# Designing a minibinder against an Mga helix-turn-helix protein

The target is the Mga helix-turn-helix domain-containing protein from Weissella diestrammenae.

Target sequence: MNGEIMEIDNFFLNSRDIEKVQLIEFLLKINESIIEFDTIATEMFLSDYLIKQAVKDINLDALSINLPVLLEVKKRTIIKKPFLSRFINLQLRKLYFEHSENAIFSSHQSLLKKKLRL

Starting binder sequence: SKEEEVEKKIKKTIKELPPEEAKEFKRIVKKIYNGEELTDDEGEFLLDRGLPFLIHVYAEVMEKKQQ

Modelled complex:
Amino acid sequence: MNGEIMEIDNFFLNSRDIEKVQLIEFLLKINESIIEFDTIATEMFLSDYLIKQAVKDINLDALSINLPVLLEVKKRTIIKKPFLSRFINLQLRKLYFEHSENAIFSSHQSLLKKKLRL
Amino acid sequence: SKEEEVEKKIKKTIKELPPEEAKEFKRIVKKIYNGEELTDDEGEFLLDRGLPFLIHVYAEVMEKKQQ
């Protein structure tokens, strides 16, 4: 499930949103609440800078839909909040999919109309 | 107060939900205040119905237990 992000997500989501989804899914696979950056870097090939940026962006996305902060960076670790679970990940994926739909609708309006008429 | 606002939202939600969903909602609310971990289906129930205020209550309870 986590390394099996649906093919449709890859088609519609931008690379930044895909990266965030992949990070959350990886963190949900791990039972420990504290995850070293080295573990993440080995699996996802992300630098310390990119890990910190992804965590910041994930927390901002959660706040934008009235969810609490999900992750904390402390030194070179990520601390998962105890309530972080699959249902929160699903809510974030809905946000990212909605974001891509708005971009597709505004940019490819005629293409969407053609699909609906089929 | 925050507690009074949450209580008002809970009462409003019970009134607005269909009877079977109101029953499930009440069960989930009790589970939260008991400090029990929500299943994925229970969390999805709240979020699909636009009830993130309870996720904030849940987060507070779960964080207190961790302390």

Every structure here is computer-generated, and every effect on binding is a prediction drawn from those models, not a measurement.

## 1. T39V and D40Y

Q: What happens when the starting binder takes T39V and D40Y together?

A: The modelled interface deteriorates, so the start remains the running best. The binder's loop residue Thr39 originally grazes target Phe87, while its Asp40, in helix 3, brushes target Arg86 and Phe87. With two more hydrophobic side chains here, the binder cannot be placed reliably, and neither substitution can be singled out.

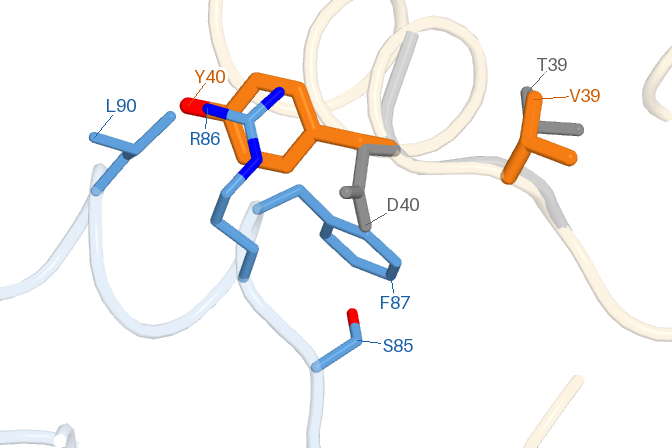
T39V and D40Y overlaid on the earlier pose near target Arg86 and Phe87, with old side chains gray, new ones orange and target residues blue. Only one of the repeated predictions is pictured each time, with dashes for its possible hydrogen bonds; some don't hold up in repeat predictions, and the text doesn't count them.

## 2. P52Q

Q: What does P52Q do in the binder's helix 4?

A: It improves the modelled interface greatly and is carried forward. Proline and glutamine both rest against target Asn66, so that contact alone does not explain the gain. Glutamine may help by offering a flexible, hydrogen-bonding side chain where proline has only a rigid ring.

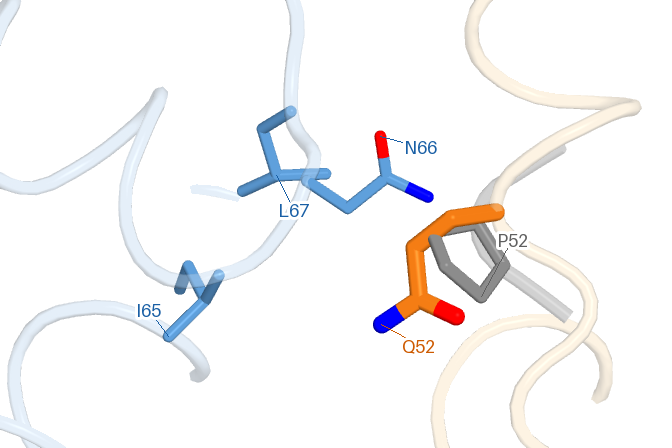
P52Q beside target Ile65, Asn66 and Leu67.

## 3. G43K

Q: How does helix 3 respond to G43K?

A: The modelled interface deteriorates sharply against the running best. Binder Gly43 makes only glancing contact with target Phe87, and the lysine design has no dependable pose. A long, charged side chain may be hard to fit beside that aromatic ring.

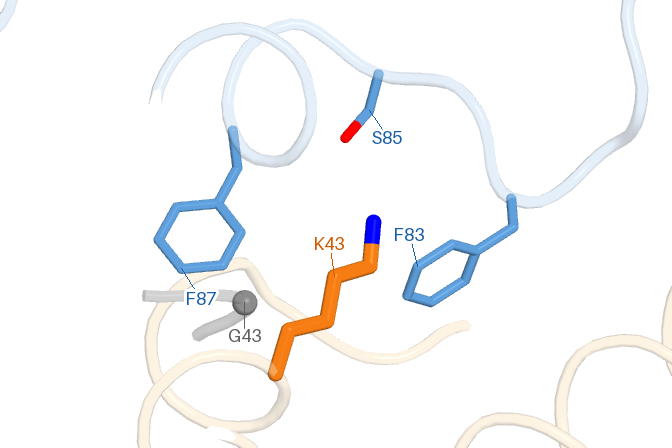
G43K with target Phe83, Ser85 and Phe87.

## 4. G43L

Q: What about a hydrophobic residue at the same site, with G43L?

A: Here too the modelled interface deteriorates badly, and glycine stays. Leucine should suit target Phe87 chemically, yet glycine's light touch gives way to an uncertain placement. Since a charged and an oily side chain both fare poorly, the likely problem is size.

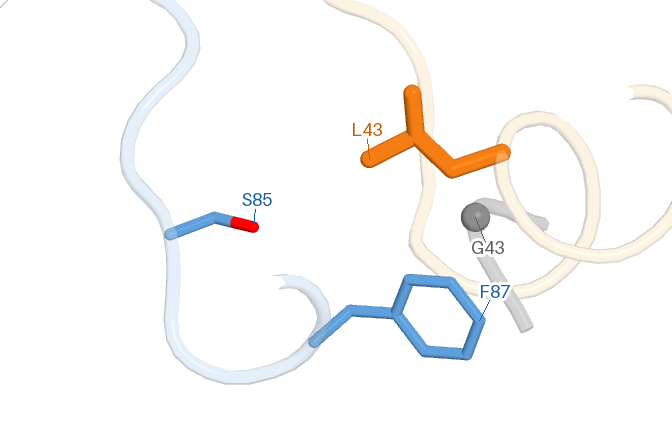
G43L next to target Ser85 and Phe87.

## 5. E63K

Q: What follows from reversing a charge in helix 4 with E63K?

A: A large deterioration of the modelled interface. Binder Glu63 forms a salt bridge with target Lys81 and leans on target Pro82. Lysine would put two positive charges together, which may be why no convincing pose emerges.

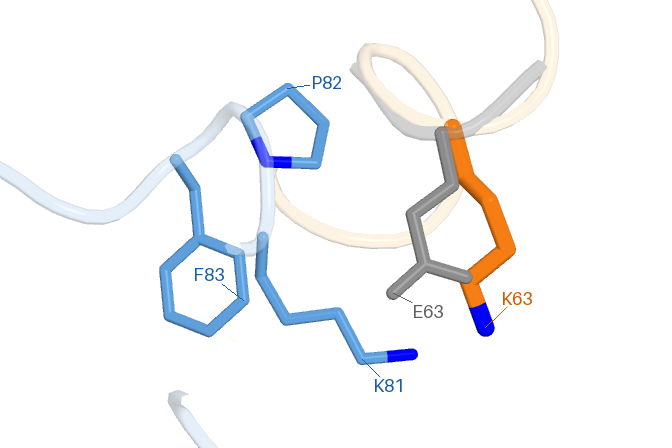
E63K superimposed on the earlier pose, near target Lys81, Pro82 and Phe83.

## 6. Q66A

Q: How does Q66A, near the end of helix 4, affect the design?

A: The modelled interface improves, and Q66A joins P52Q in the running best. Binder Gln66 only skims target Ser33 and Pro82, whereas alanine settles against that proline, although binder Glu63 loses its own packing there. A compact methyl group plausibly suits the nonpolar ring better than a long polar side chain.

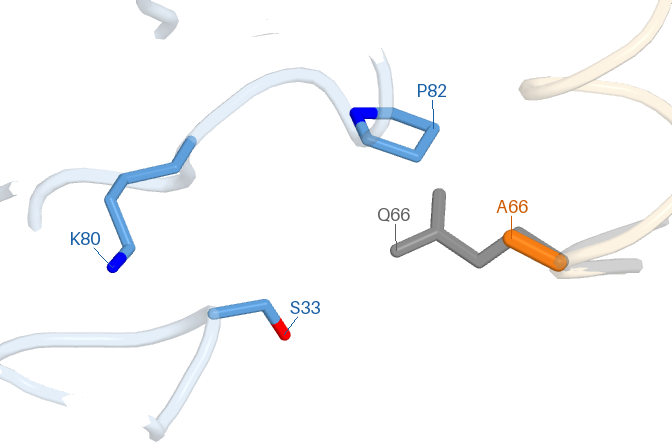
Q66A among target Ser33, Lys80 and Pro82.

## 7. E37K

Q: What does the charge reversal E37K do in a binder loop?

A: The modelled interface deteriorates, and the substitution is dropped. Neither glutamate nor lysine keeps up contact with the target here. Elsewhere, binder Gln52 loses a hydrogen bond that it makes to the backbone of target Ile65 in the running best, suggesting an indirect effect.

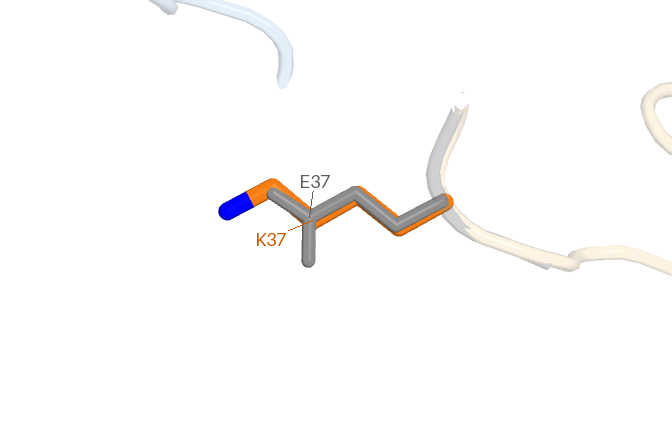
E37K, with no target residue near enough to show.

## 8. L54M and M62Q

Q: How do L54M and M62Q fare together in helix 4?

A: The modelled interface deteriorates markedly. Binder position 54 has no lasting target contact with either side chain, and Gln62 lies against target Pro82 and Phe83 as Met62 does. Binder Glu63 regains packing on target Pro82, but binder Ile55 loses target Phe83. A polar amide may match this nonpolar patch less well than methionine, though L54M could also be responsible.

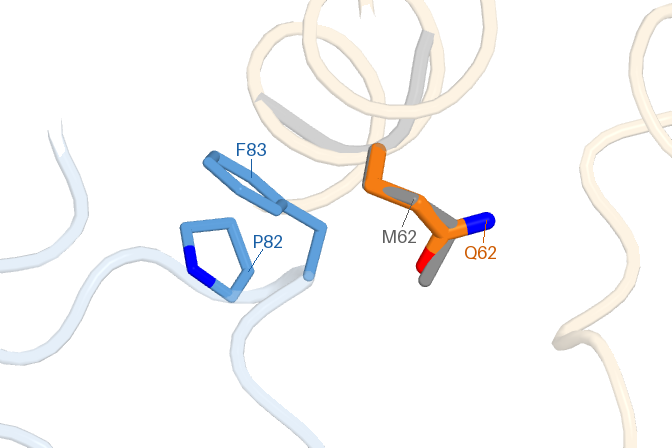
M62Q by target Pro82 and Phe83, with the old binder overlaid on the new pose.

## 9. Y33K

Q: What is the effect of Y33K in helix 2?

A: The modelled interface deteriorates steeply, leaving the running best as it is. Binder Tyr33 has no regular partner on the target, yet the lysine design cannot be positioned with confidence. The contacts do not explain why.

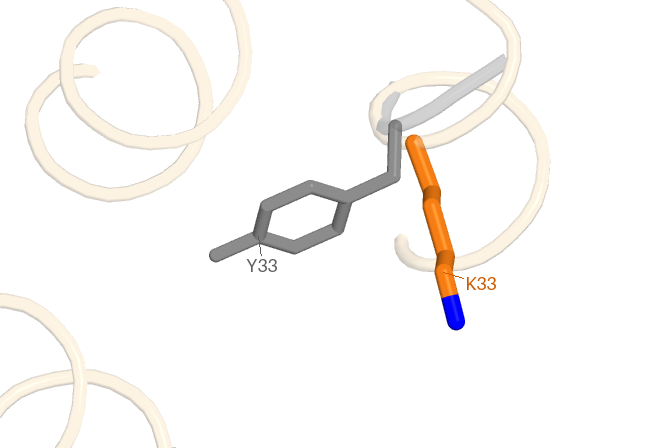
Y33K placed on the earlier pose, with no target residue close enough to draw.

## 10. E37K and M62Q

Q: What comes of pairing E37K with M62Q?

A: With this pair, the modelled interface deteriorates. Binder Lys37 now hydrogen-bonds to the backbone of target Pro82, binder Glu63 packs against that proline, and binder Gln62 keeps methionine's partners, target Pro82 and Phe83. However, binder Gln52 loses its bond to target Ile65, and binder Ile55 parts from target Phe83. Those losses echo designs 7 and 8, and may outweigh the new contacts.

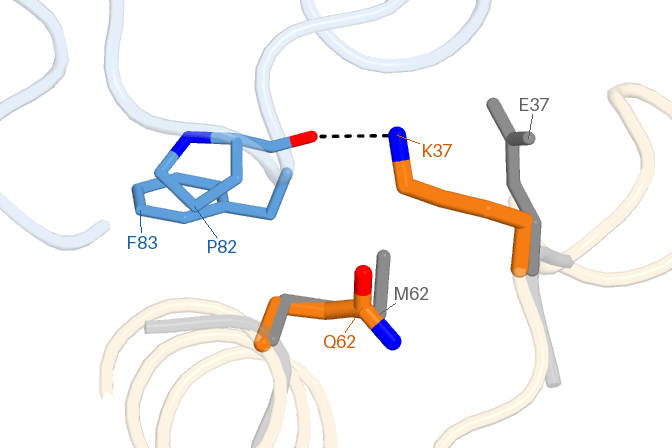
E37K and M62Q with target Pro82 and Phe83.

## 11. E63R

Q: How does arginine behave at binder position 63, in E63R?

A: The modelled interface deteriorates heavily, with no trustworthy pose. In the running best, binder Glu63 now only brushes target Lys81 and Pro82. Both lysine and arginine fare badly in its place, so repulsion from target Lys81 is a more consistent explanation than a lost salt bridge alone.

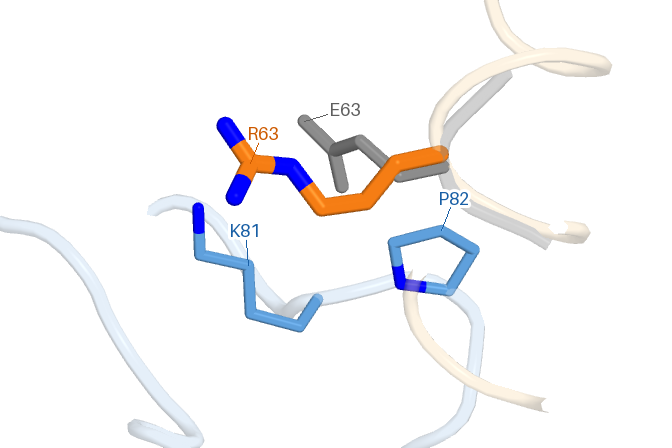
E63R overlaid on the earlier pose beside target Lys81 and Pro82.

## 12. E37K and E44I

Q: What if E37K comes with E44I, in helix 3?

A: The modelled interface holds about level, and the pair is not kept. Binder residue 37 still has no stable target contact. Binder Glu44 rests on target Leu90, while isoleucine only grazes target Phe87 and Leu90. Because E37K alone is a setback, E44I appears to offset it, though these light contacts do not show how.

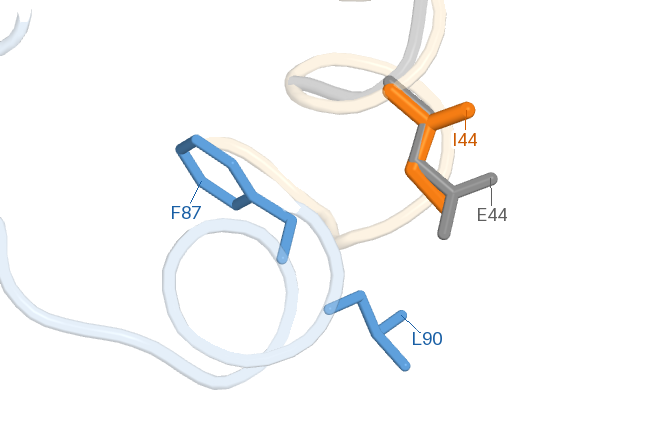
E44I near target Phe87 and Leu90.

## 13. E44D

Q: What does E44D do, keeping the charge on a shorter side chain?

A: It makes the modelled interface deteriorate severely. Binder Asp44 trades glutamate's packing on target Leu90 for faint contact with Leu90 and Phe87. Binder Ile55 loses target Phe83 and Phe87, and binder Ala66 loses target Pro82, although binder Glu63 gains it. Aspartate's short reach and lower preference for helices may disturb how the binder sits.

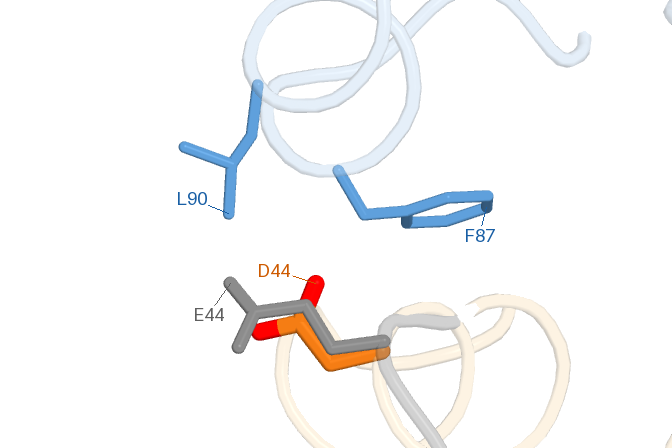
E44D alongside target Phe87 and Leu90.

## 14. Q52P

Q: What happens when Q52P restores the starting residue?

A: The modelled interface deteriorates greatly, mirroring design 2. Proline still lies against target Asn66 but cannot donate glutamine's hydrogen bond to the backbone of target Ile65. Binder His56 also loses a hydrogen bond to target Asn66, and binder Ile55 loses target Phe83. Glutamine therefore seems to help hold its neighbours in position.

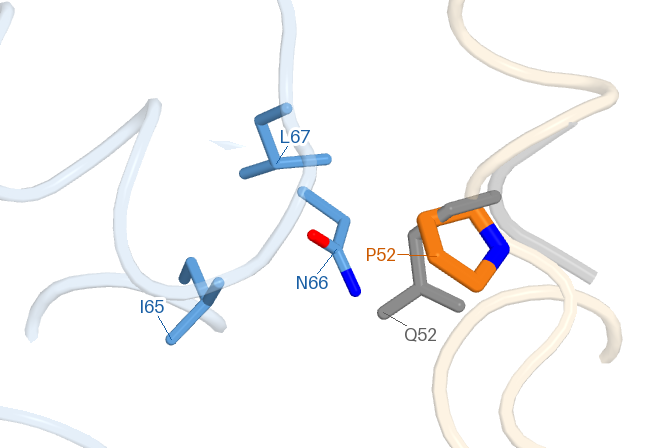
Q52P with target Ile65, Asn66 and Leu67.

## 15. L47Q and Q52M

Q: How does the binder take L47Q together with Q52M?

A: The modelled interface deteriorates by a wide margin, and no reliable pose is found. In the running best, binder Leu47 in helix 3 nestles against target Phe87 and Gln91, while binder Gln52 bonds to the backbone of target Ile65. One substitution makes a hydrophobic contact polar, and the other removes a hydrogen-bond donor. Either could account for the result.

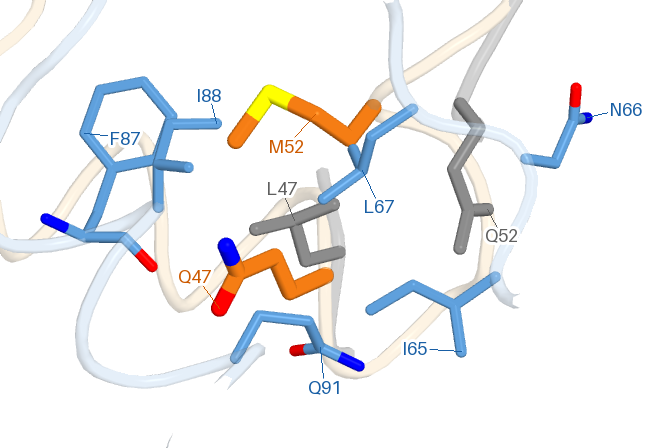
L47Q and Q52M set on the earlier pose, near target Ile65, Asn66, Phe87 and Gln91.

## 16. Q52S

Q: What does a small polar side chain do, in Q52S?

A: The modelled interface deteriorates, though less than with proline, and glutamine stays. Binder Ser52 still touches target Asn66 and hydrogen-bonds to its backbone instead of that of target Ile65. Meanwhile, binder His56 loses a hydrogen bond to target Asn66. Glutamine's length seems to matter along with its polarity.

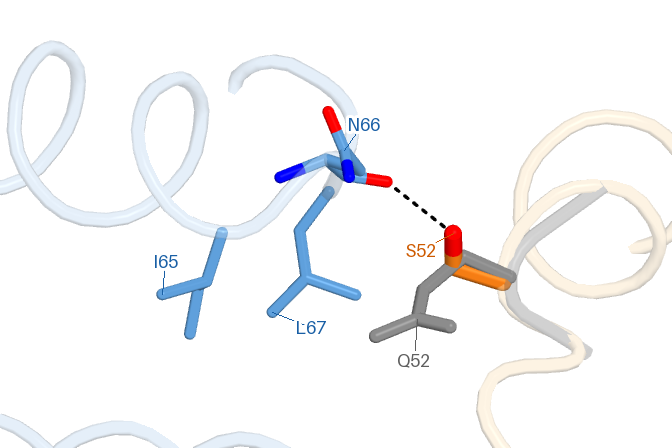
Q52S next to target Ile65, Asn66 and Leu67.

## 17. Y33K and E44I

Q: What results from combining Y33K and E44I?

A: The modelled interface improves, and both substitutions enter the running best. Binder Lys33, like tyrosine, has no persistent target contact, and binder Ile44 exchanges glutamate's packing on target Leu90 for a light touch on Leu90 and Phe87. The new contact is elsewhere, as binder Asp40 packs against target Arg86.

Y33K alone is a large setback, so adding E44I reverses the outcome, perhaps by adjusting how helix 3 sits. E44I is never tried alone, which leaves open whether Lys33 contributes anything.

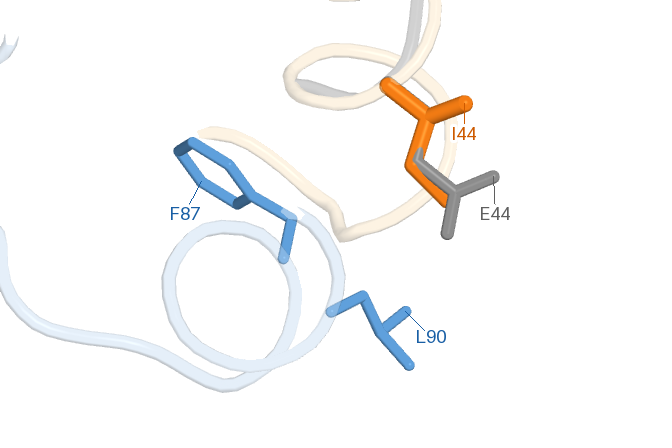
E44I beside target Phe87 and Leu90.

## What this target wants from a binder

The overall best is design 17, carrying Y33K, E44I, P52Q and Q66A. Its modelled interface is confidently predicted and greatly improved over the start.

Final binder sequence: SKEEEVEKKIKKTIKELPPEEAKEFKRIVKKIKNGEELTDDEGIFLLDRGLQFLIHVYAEVMEKKAQ

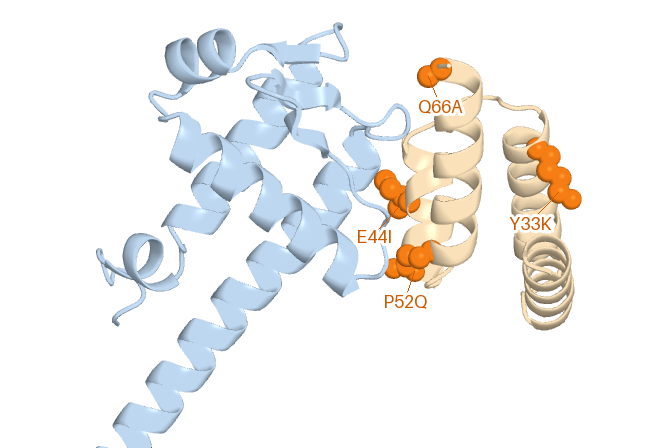
The whole final complex, with the target pale blue, the binder pale orange and side chains that differ from the start as orange spheres.

The predictions favor a largely hydrophobic face over the target's two exposed rings, Phe83 and Phe87. The binder's Leu38, Leu47, Ile55 and Tyr58 cover target Phe87, and its Ile55, Tyr58, Ala59 and Met62 cover target Phe83. Binder Met62 and the small Ala66 meet target Pro82. Most of these positions are never varied alone, so their roles are read mainly from the modelled structure.

Polar contacts complete the interface. Glutamine is the best residue tried at binder position 52, reaching the backbone of target Ile65, while binder His56 hydrogen-bonds to target Asn66. The binder's Asp40 and Asp48 form salt bridges with target Arg86 and Lys94, respectively.

On the binder, the predictions favor keeping glycine at 43 and avoiding positive charge at 63, proline or serine at 52, and aspartate at 44. Designs with glutamine at 47 or 62 also lose ground, though each carries a second substitution. Lysine at 33 or 37 is disfavored alone and is tolerated only in the designs that also have isoleucine at 44.